# Side-chain changes in a helical minibinder against ribosome-binding factor A

The target was ribosome-binding factor A, with the sequence: MPGRPQRVGDQIRAELSTLLLRSVRDPAVRLVTLTHVQLSRDLQHARVYYTAPIDASKVETQRGLRRATTFLRSHLGRRMRLRHVPELTFVYDDSFEREQRIAQVLEELHMNAPQSEDNGDNGDDSSTD

The starting design was a 74-residue minibinder, with the sequence: SEDEELIRDLRESVRNLKKQFINIVVKFISFVKKNPGGSASKLAKKFLRRAERQFKIRMESYRERLDVVFEELQ

This is the structural model for those sequences.
């Protein structure tokens, strides 16, 4: 079973997600997804990982989350009845982009490895694309 | 309208995410089929499971947002 910081962090993620979904109307953060929260052992600092659509400005998204921080902390404290509401730091979660890069590398290795010792069949018809 | 723009942006985001995920799946599965049973294929399957979890989290988030938009239109 996860320890207390992980359990509280999971609850923080869920509560913040609900607040962003239902209570924050800022266009800059309307499509933000919170993926996970790392809460410090002393429960004073929460690293909140997030994603946004591929075509969203990362700068504007971060600014929007920063603008919303006071509202989010205030409501988080009420919702969870925390003695001390943690400071929130929003960090972009690039894990999906990493999986894309890994998949691309595997494709490149596969395409090259089977033909690295061979002359390779680079059919002329494939050059039209 | 603002609601129409949000729905359009949500649908586009879902479409892009599905396209990204399908591209990832095709590449990992192709690698596994050509390298069955090896250590690299086991690692590729682990990466695919990680990508699937990330995909599901993001898709659920977009679905929930869309549901709220339609709820508010009632």
């Amino acid at each position: 079973m996860p320890g207390r910081p992980q359990r509280v962090g999971d609850q923080i993620r869920a509560e913040l997600s609900t607040l962003l979904l239902r209570s924050v109307r800022d266009p800059a953060v309307r499509l933000v997804t919170l993926t996970h929260v790392q809460l410090s052992r002393d429960l004073q600092h929460a690293r909140v990982y997030y994603t946004a659509p591929i075509d969203a400005s990362k700068v504007e998204t971060q600014r929007g989350l920063r603008r919303a921080t006071t509202f989010l902390r205030s409501h988080l404290g009420r919702r969870m009845r925390l003695r001390h509401v943690p400071e929130l730091t929003f960090v972009y979660d690039d894990s999906f982009e990493r999986e894309q890069r890994i998949a691309q590398v595997l494709e490149e290795l596969h395409m090259n490895a089977p033909q690295s010792e061979d002359n390779g069949d680079n059919g002329d018809d494939s050059s039209t694309d | 309208s603002e609601d129409e723009e949000l729905i359009r942006d949500l649908r586009e985001s879902v479409r892009n995410l599905k396209k990204q995920f399908i591209n990832i799946v095709v590449k990992f599965i192709s690698f596994v089929k050509k390298n069955p049973g090896g250590s690299a294929s086991k690692l590729a399957k682990k990466f695919l499971r990680r990508a699937e979890r990330q995909f599901k989290i993001r898709m659920e988030s977009y679905r929930e947002r869309l549901d709220v938009v339609f709820e508010e239109l009632q």

The site spanned a target helix carrying F96, E99, Q100, I102, A103, L106 and E107, the strand residues T33, T35 and T51, neighbouring loops, and a second helical patch at L21 and R22. The binder's first helix ran from the target's R30 and L31, past P53 and I54, and along the F96 helix. Its second helix ran back from I102 and E99, across the strands, to L21 and R22.

All structures and outcomes described here were predicted computationally, and none was tested by experiment. Each trial was compared with the parent sequence, meaning the best design up to that point, and every change refers to a binder residue.

## Trial 1: F21L and E64Q

With F21L and E64Q, predicted binding was essentially unchanged. In the first helix, leucine lay against the target's F96 as phenylalanine had, suggesting that an aliphatic side chain could stand in for the ring. Position 64, in the second helix, only grazed the target's L21, whether charged or neutral. Neither change was kept.

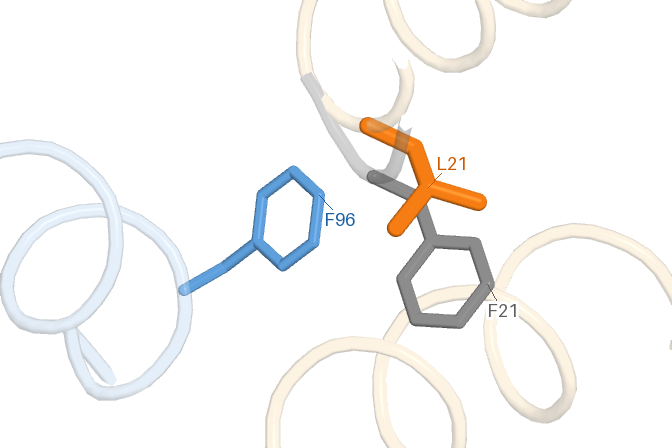
F21L beside the target's F96, with the old side chain in gray, the new one in orange and target residues in blue. Throughout, dashed lines are the polar contacts of just the one model drawn; the text follows the consensus of the predictions, so the two can differ.

## Trial 2: K34D and E71Q

K34D and E71Q together gave a predicted loss. D34 hydrogen-bonded to the target's H110, which lysine had only brushed, but neutral Q71 gave up the salt bridge to the target's R22. Salt bridges appeared elsewhere, while contacts with the target's P53, I54 and T33 were lost. Removing the charge opposite R22 was a plausible cause, although the two changes were not separated. The parent sequence was retained.

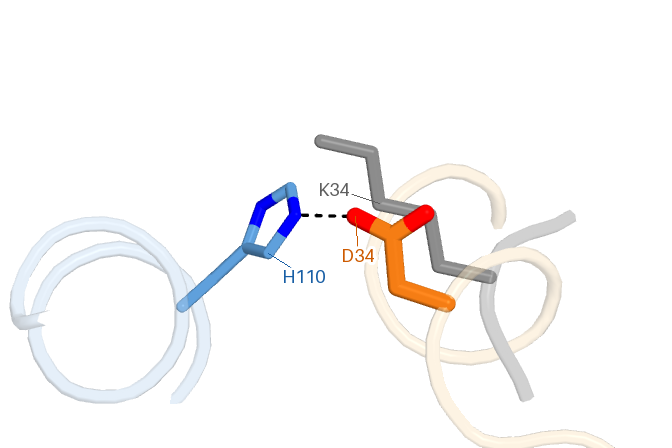
K34D and the target's H110.

## Trial 3: L6F and L17A

The design carrying L6F and L17A was predicted to bind far worse and was discarded. F6 extended its position's contact from the target's R30 to L31. Further along the first helix, alanine scarcely reached the target's F96, against which L17 had rested. The binder's F55 now met that ring, but stripping nonpolar cover from F96 remained the likelier explanation for the loss.

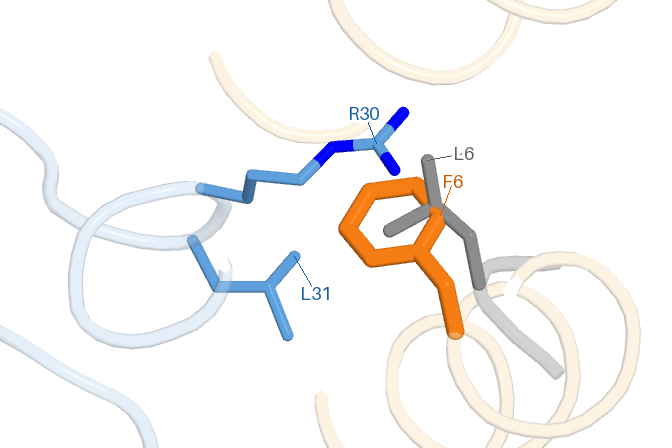
L6F with the target's R30 and L31.

## Trial 4: I24M

I24M produced a predicted gain and became part of the parent sequence. Methionine, in the first helix, touched the same target residues as isoleucine: F96, E99 and Q100. Nearby, the binder's F47 reached the target's E99, and its R58 exchanged contact with F96 for a hydrogen bond to the backbone of A52. The gain probably reflected fit, since a flexible, unbranched side chain can settle between neighbours in ways that β-branched isoleucine cannot.

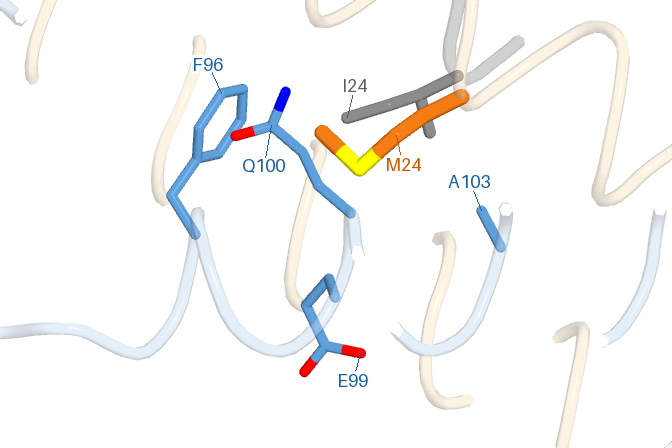
I24M among the target's F96, E99, Q100 and A103.

## Trial 5: F31Y and Q54I

F31Y and Q54I left predicted binding about where it was. Y31 stayed on the target's L106 and also reached H110. In the second helix, I54 lay against the target's F96 as glutamine had. Both positions appeared to tolerate a replacement that preserved the contact, but the extra reach brought no evident benefit, and the pair was not adopted.

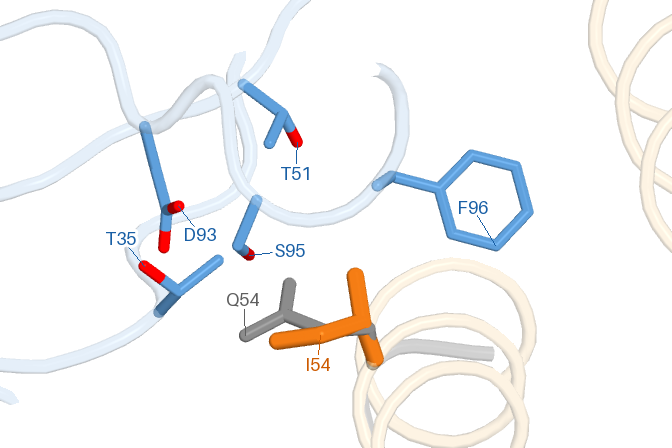
Q54I with the target's F96, S95, D93, T51 and T35.

## Trial 6: Q20I and K34G

No clear predicted gain or loss followed from Q20I and K34G. I20 kept glutamine's contacts with the target's F96 and Q100 and added I54, a natural nonpolar partner. Glycine at 34 abandoned the target's H110, and the salt bridge from the binder's E72 to the target's R25 also lapsed. Either these contacts mattered little or their effects cancelled. The parent sequence stood.

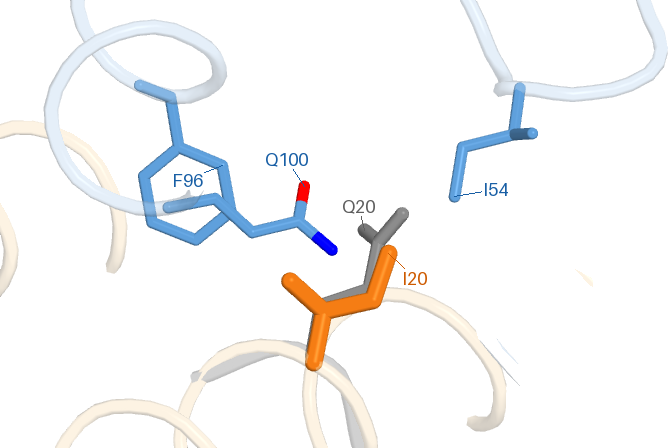
Q20I with the target's I54, F96 and Q100.

## Trial 7: F47L

F47L was predicted to bind about as well as the parent sequence and was not kept. Leucine, in the second helix, still met the target's E99 and I102. Because this change was made alone, it indicated that the aromatic ring was dispensable there.

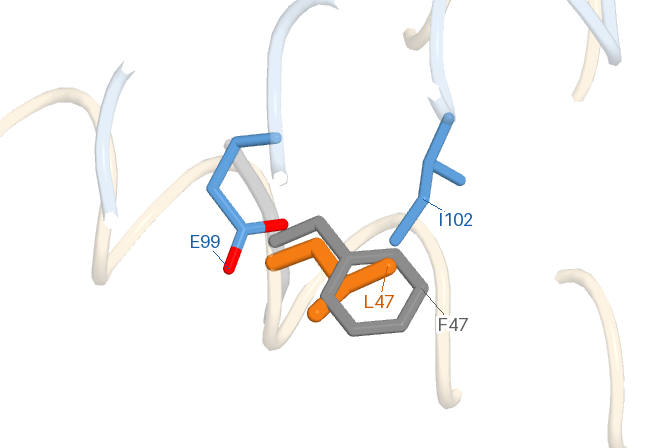
F47L opposite the target's E99 and I102.

## Trial 8: I57Y and R65V

A large predicted loss accompanied I57Y and R65V. Y57 hydrogen-bonded to the backbone of the target's T35, which isoleucine had hardly reached. V65 touched the target's L21 and L31 but could not replace arginine's hydrogen bonds to the backbone of L20 and R30. Arginine is well suited to bridging exposed backbone carbonyls, so its removal was a likely cause, although the bulkier tyrosine may have contributed. Both changes were dropped.

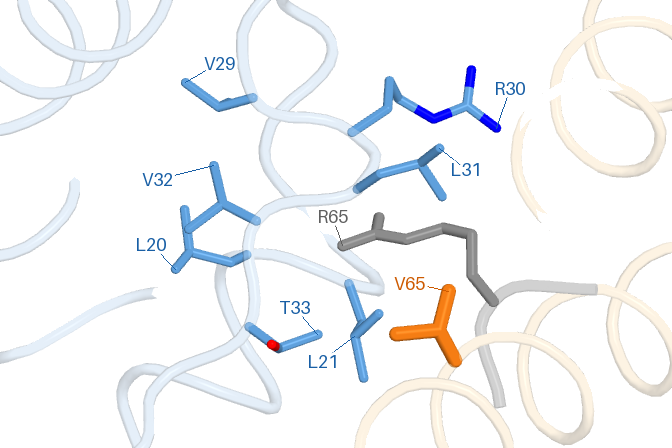
R65V beside the target's L20, L21 and residues V29 to T33.

## Trial 9: F21I and F55R

With F21I and F55R, the binder was predicted to bind far worse, and the pair was rejected. No reliable bound arrangement emerged, so the new contacts could not be read. In the parent sequence, F21 had rested on the target's F96 and F55 had lain just at its edge. Leucine had been tolerated at 21, so loss of that ring alone seemed insufficient. Isoleucine's branching, or a charge introduced into nonpolar surroundings at 55, may have been responsible.

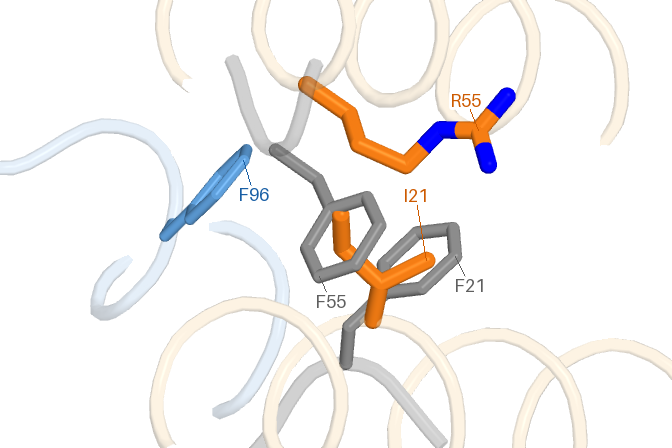
F55R and F21I with the target's F96.

## Trial 10: N16T and Q20L

Predicted binding held level with N16T and Q20L. Both new first-helix side chains lay against the target's I54, and L20 retained the contacts with F96 and Q100. As in trial 6, additional nonpolar contact with I54 brought no apparent advantage, and the parent sequence was kept.

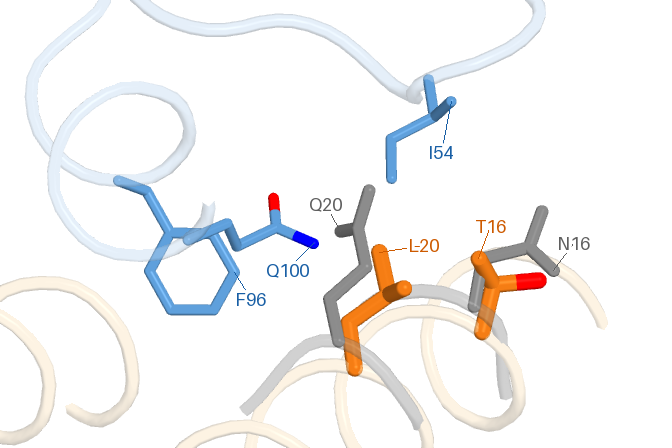
Q20L and N16T with the target's I54, F96 and Q100.

## Trial 11: K34Q and V68R

The combination of K34Q and V68R made little difference to predicted binding and was not carried forward. Q34 maintained the contact with the target's H110. R68 still touched the target's L21 but brought a positive charge close to R22. The expected repulsion had no evident cost, perhaps because long surface side chains can turn their charges toward solvent.

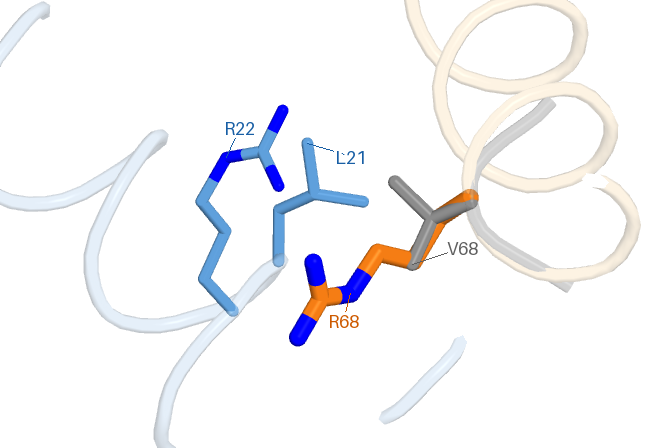
V68R near the target's L21 and R22, with the old binder superposed on the new pose.

## Trial 12: R58W

R58W, made alone, caused a large predicted loss and was discarded. Arginine, in the second helix, had lain against the target's T51 and hydrogen-bonded to the backbone of A52. Tryptophan touched T33, T51 and F96 but lacked that bond, and the binder's Q20 came away from the target's F96 and Q100. The rigid indole probably fitted poorly where a slender, charged side chain had lain, so broader local contact came at the expense of the other helix.

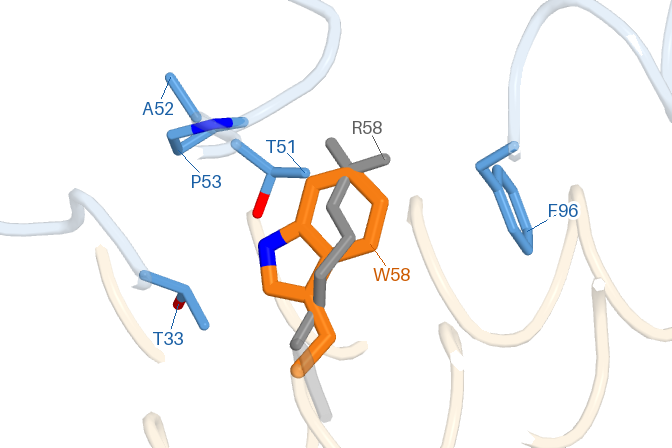
R58W among the target's T33, T51, A52, P53 and F96.

## Trial 13: F31N and Q54E

F31N and Q54E yielded a design predicted to bind much worse, and neither was kept. Small, polar N31 almost lost contact with the target's L106. E54 stayed on the target's F96 and hydrogen-bonded to S95, but placed a negative charge on an already acidic part of the target. Uncovering L106 and adding this charge were both plausible causes, and both were consistent with the tolerance of tyrosine and isoleucine in trial 5.

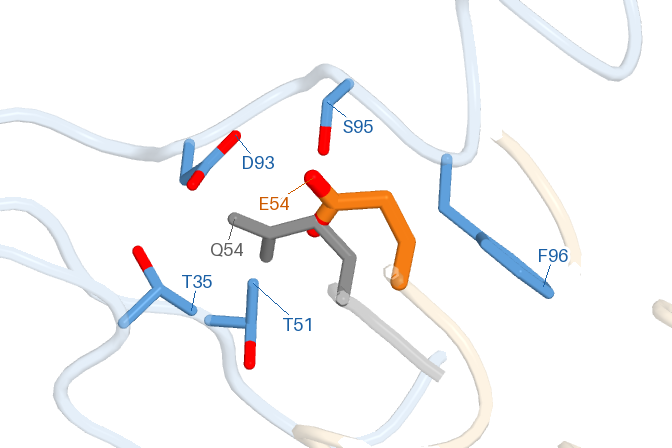
Q54E with the target's S95, F96, D93, T51 and T35.

## Trial 14: F47V

F47V was neutral for predicted binding and was not adopted. Even valine maintained contact with the target's E99 and I102. Together with the leucine result, this suggested that position 47 did not need a large side chain.

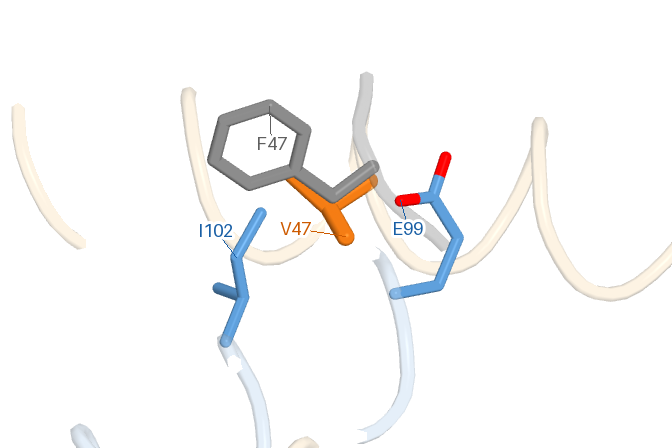
F47V facing the target's E99 and I102.

## Trial 15: E12R and F47N

The binder with E12R and F47N was predicted to bind better and became the parent sequence. E12, in the first helix, had made no lasting contact, whereas R12 formed a salt bridge with the target's D55. N47 continued to touch the target's E99 and I102. The charge reversal offered the most direct explanation, although a polar amide beside E99 may also have helped, and neither change was tried alone.

The gain came despite the binder's R50 losing its salt bridge to the target's E99, and its R58 losing the bond to A52. That bond alone was therefore unlikely to explain trial 12.

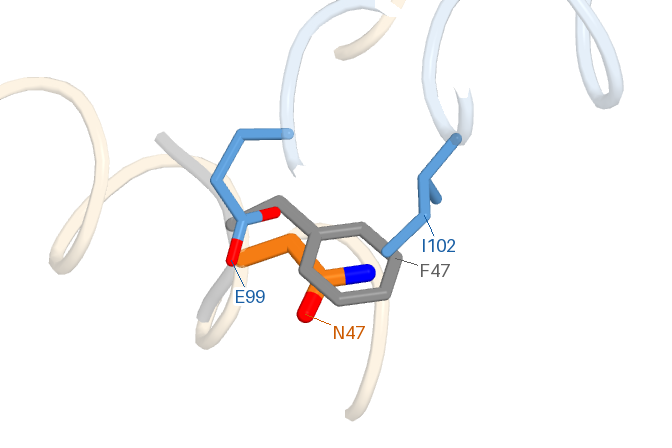
F47N next to the target's E99 and I102.

## Trial 16: R50S and S61N

R50S and S61N, both in the second helix, resulted in a predicted loss. S50 hydrogen-bonded to the target's E99, against which arginine had rested, and N61 preserved serine's hydrogen bond to the target's T33. The binder's R65 lost its bond to the backbone of the target's L21, but the contacts gave no clear explanation for the outcome. The parent sequence was retained.

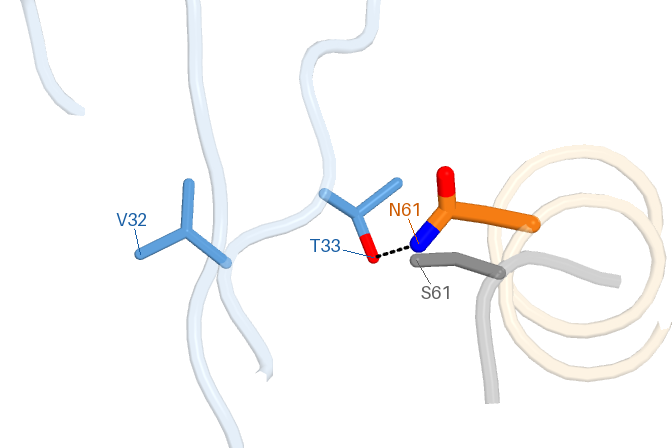
S61N with the target's V32 and T33.

## Trial 17: L6Y and V32I

L6Y and V32I did not appreciably shift predicted binding and were set aside. Y6 covered the target's R30 and L31 as leucine had, while the binder's position 32 remained out of steady contact. The tolerance of an aromatic residue at position 6 strengthened the inference that L17A had driven the predicted loss in trial 3.

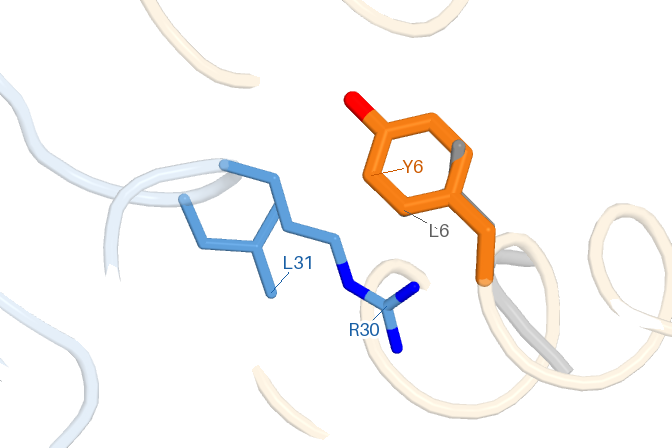
L6Y against the target's R30 and L31.

## Trial 18: F28N and A44L

The pairing of F28N and A44L was predicted to bind worse and was dropped. F28 had spanned the target's I102, A103 and L106, whereas asparagine only skimmed A103. L44 reached A103 and L106 from the second helix, but the binder's M24 and K27 lost some of their contacts along the target helix. The leucine apparently could not substitute for a ring centred on this hydrophobic patch, though it may also have crowded the interface.

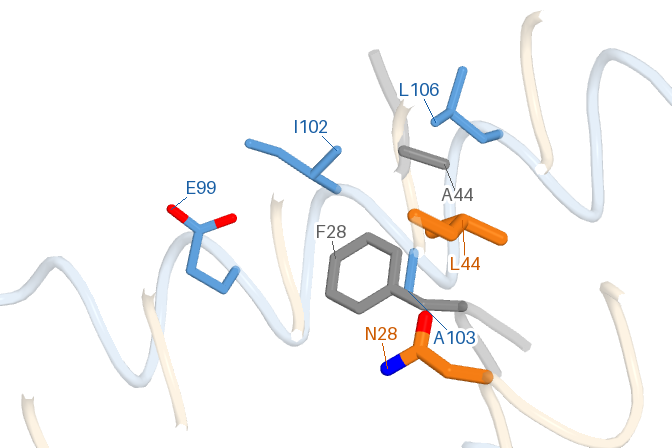
F28N and A44L with the target's E99, I102, A103 and L106.

## Trial 19: R50S

R50S alone left predicted binding much the same and was not kept. Serine again hydrogen-bonded to the target's E99, and the binder's Q54 gained hydrogen bonds to S95 and the backbone of F96. This result pointed to S61N, alone or in combination with R50S, as the source of the predicted loss in trial 16. Asparagine may simply have been too large for the space beside the target's T33.

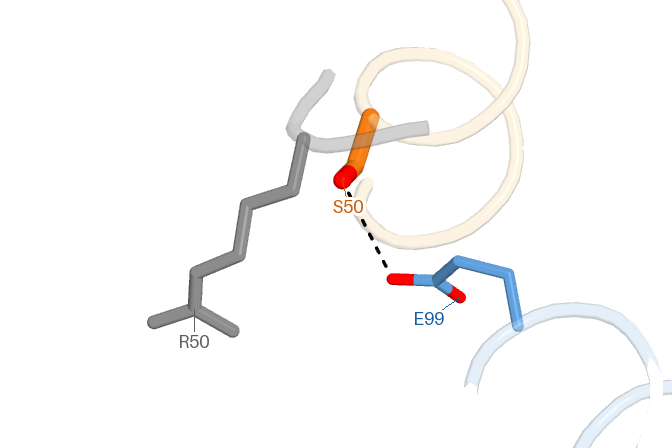
R50S and the target's E99.

## The final design and the requirements of the site

The best design was that of trial 15, which carried E12R, I24M and F47N. It had a confidently modelled interface and was predicted to bind better than the starting design.

Its sequence was: SEDEELIRDLRRSVRNLKKQFINMVVKFISFVKKNPGGSASKLAKKNLRRAERQFKIRMESYRERLDVVFEELQ

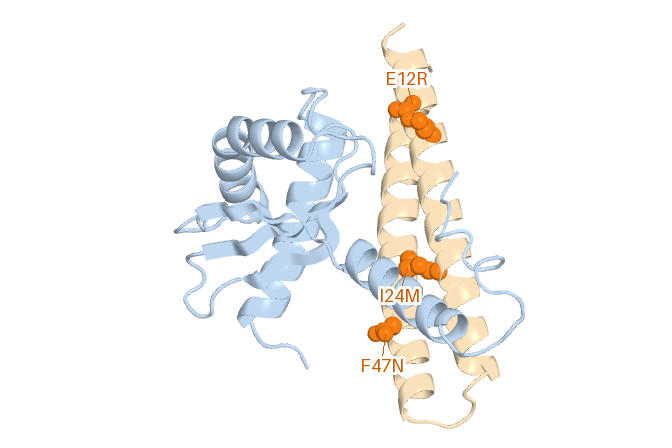
The final complex, with the target in pale blue, the binder in pale orange and the side chains that differ from the start as orange spheres.

The predictions favoured nonpolar cover along the target helix from F96 to L106. On the binder, this meant leucine at 17, phenylalanine or leucine at 21, methionine over isoleucine at 24, phenylalanine at 28, and phenylalanine or tyrosine at 31. Around that core, they favoured polar partners matched to the target: R12 opposite D55, R58 beside T51, a small serine at 61 against T33, R65 bonding to the backbone near L20 and R30, and E71 opposite R22. Only positions 24 and 58 among these were isolated, so the other preferences were inferred from paired changes.

Binder positions 6, 16, 20, 47, 50 and 68 accepted the alternatives tried in at least one design, as did position 34 with glycine or glutamine. The predictions argued against tryptophan at 58 and, less directly, against shrinking the hydrophobic residues at 17, 28 and 31, enlarging S61, removing R65 or the charge of E71, and introducing glutamate at 54 or arginine at 55.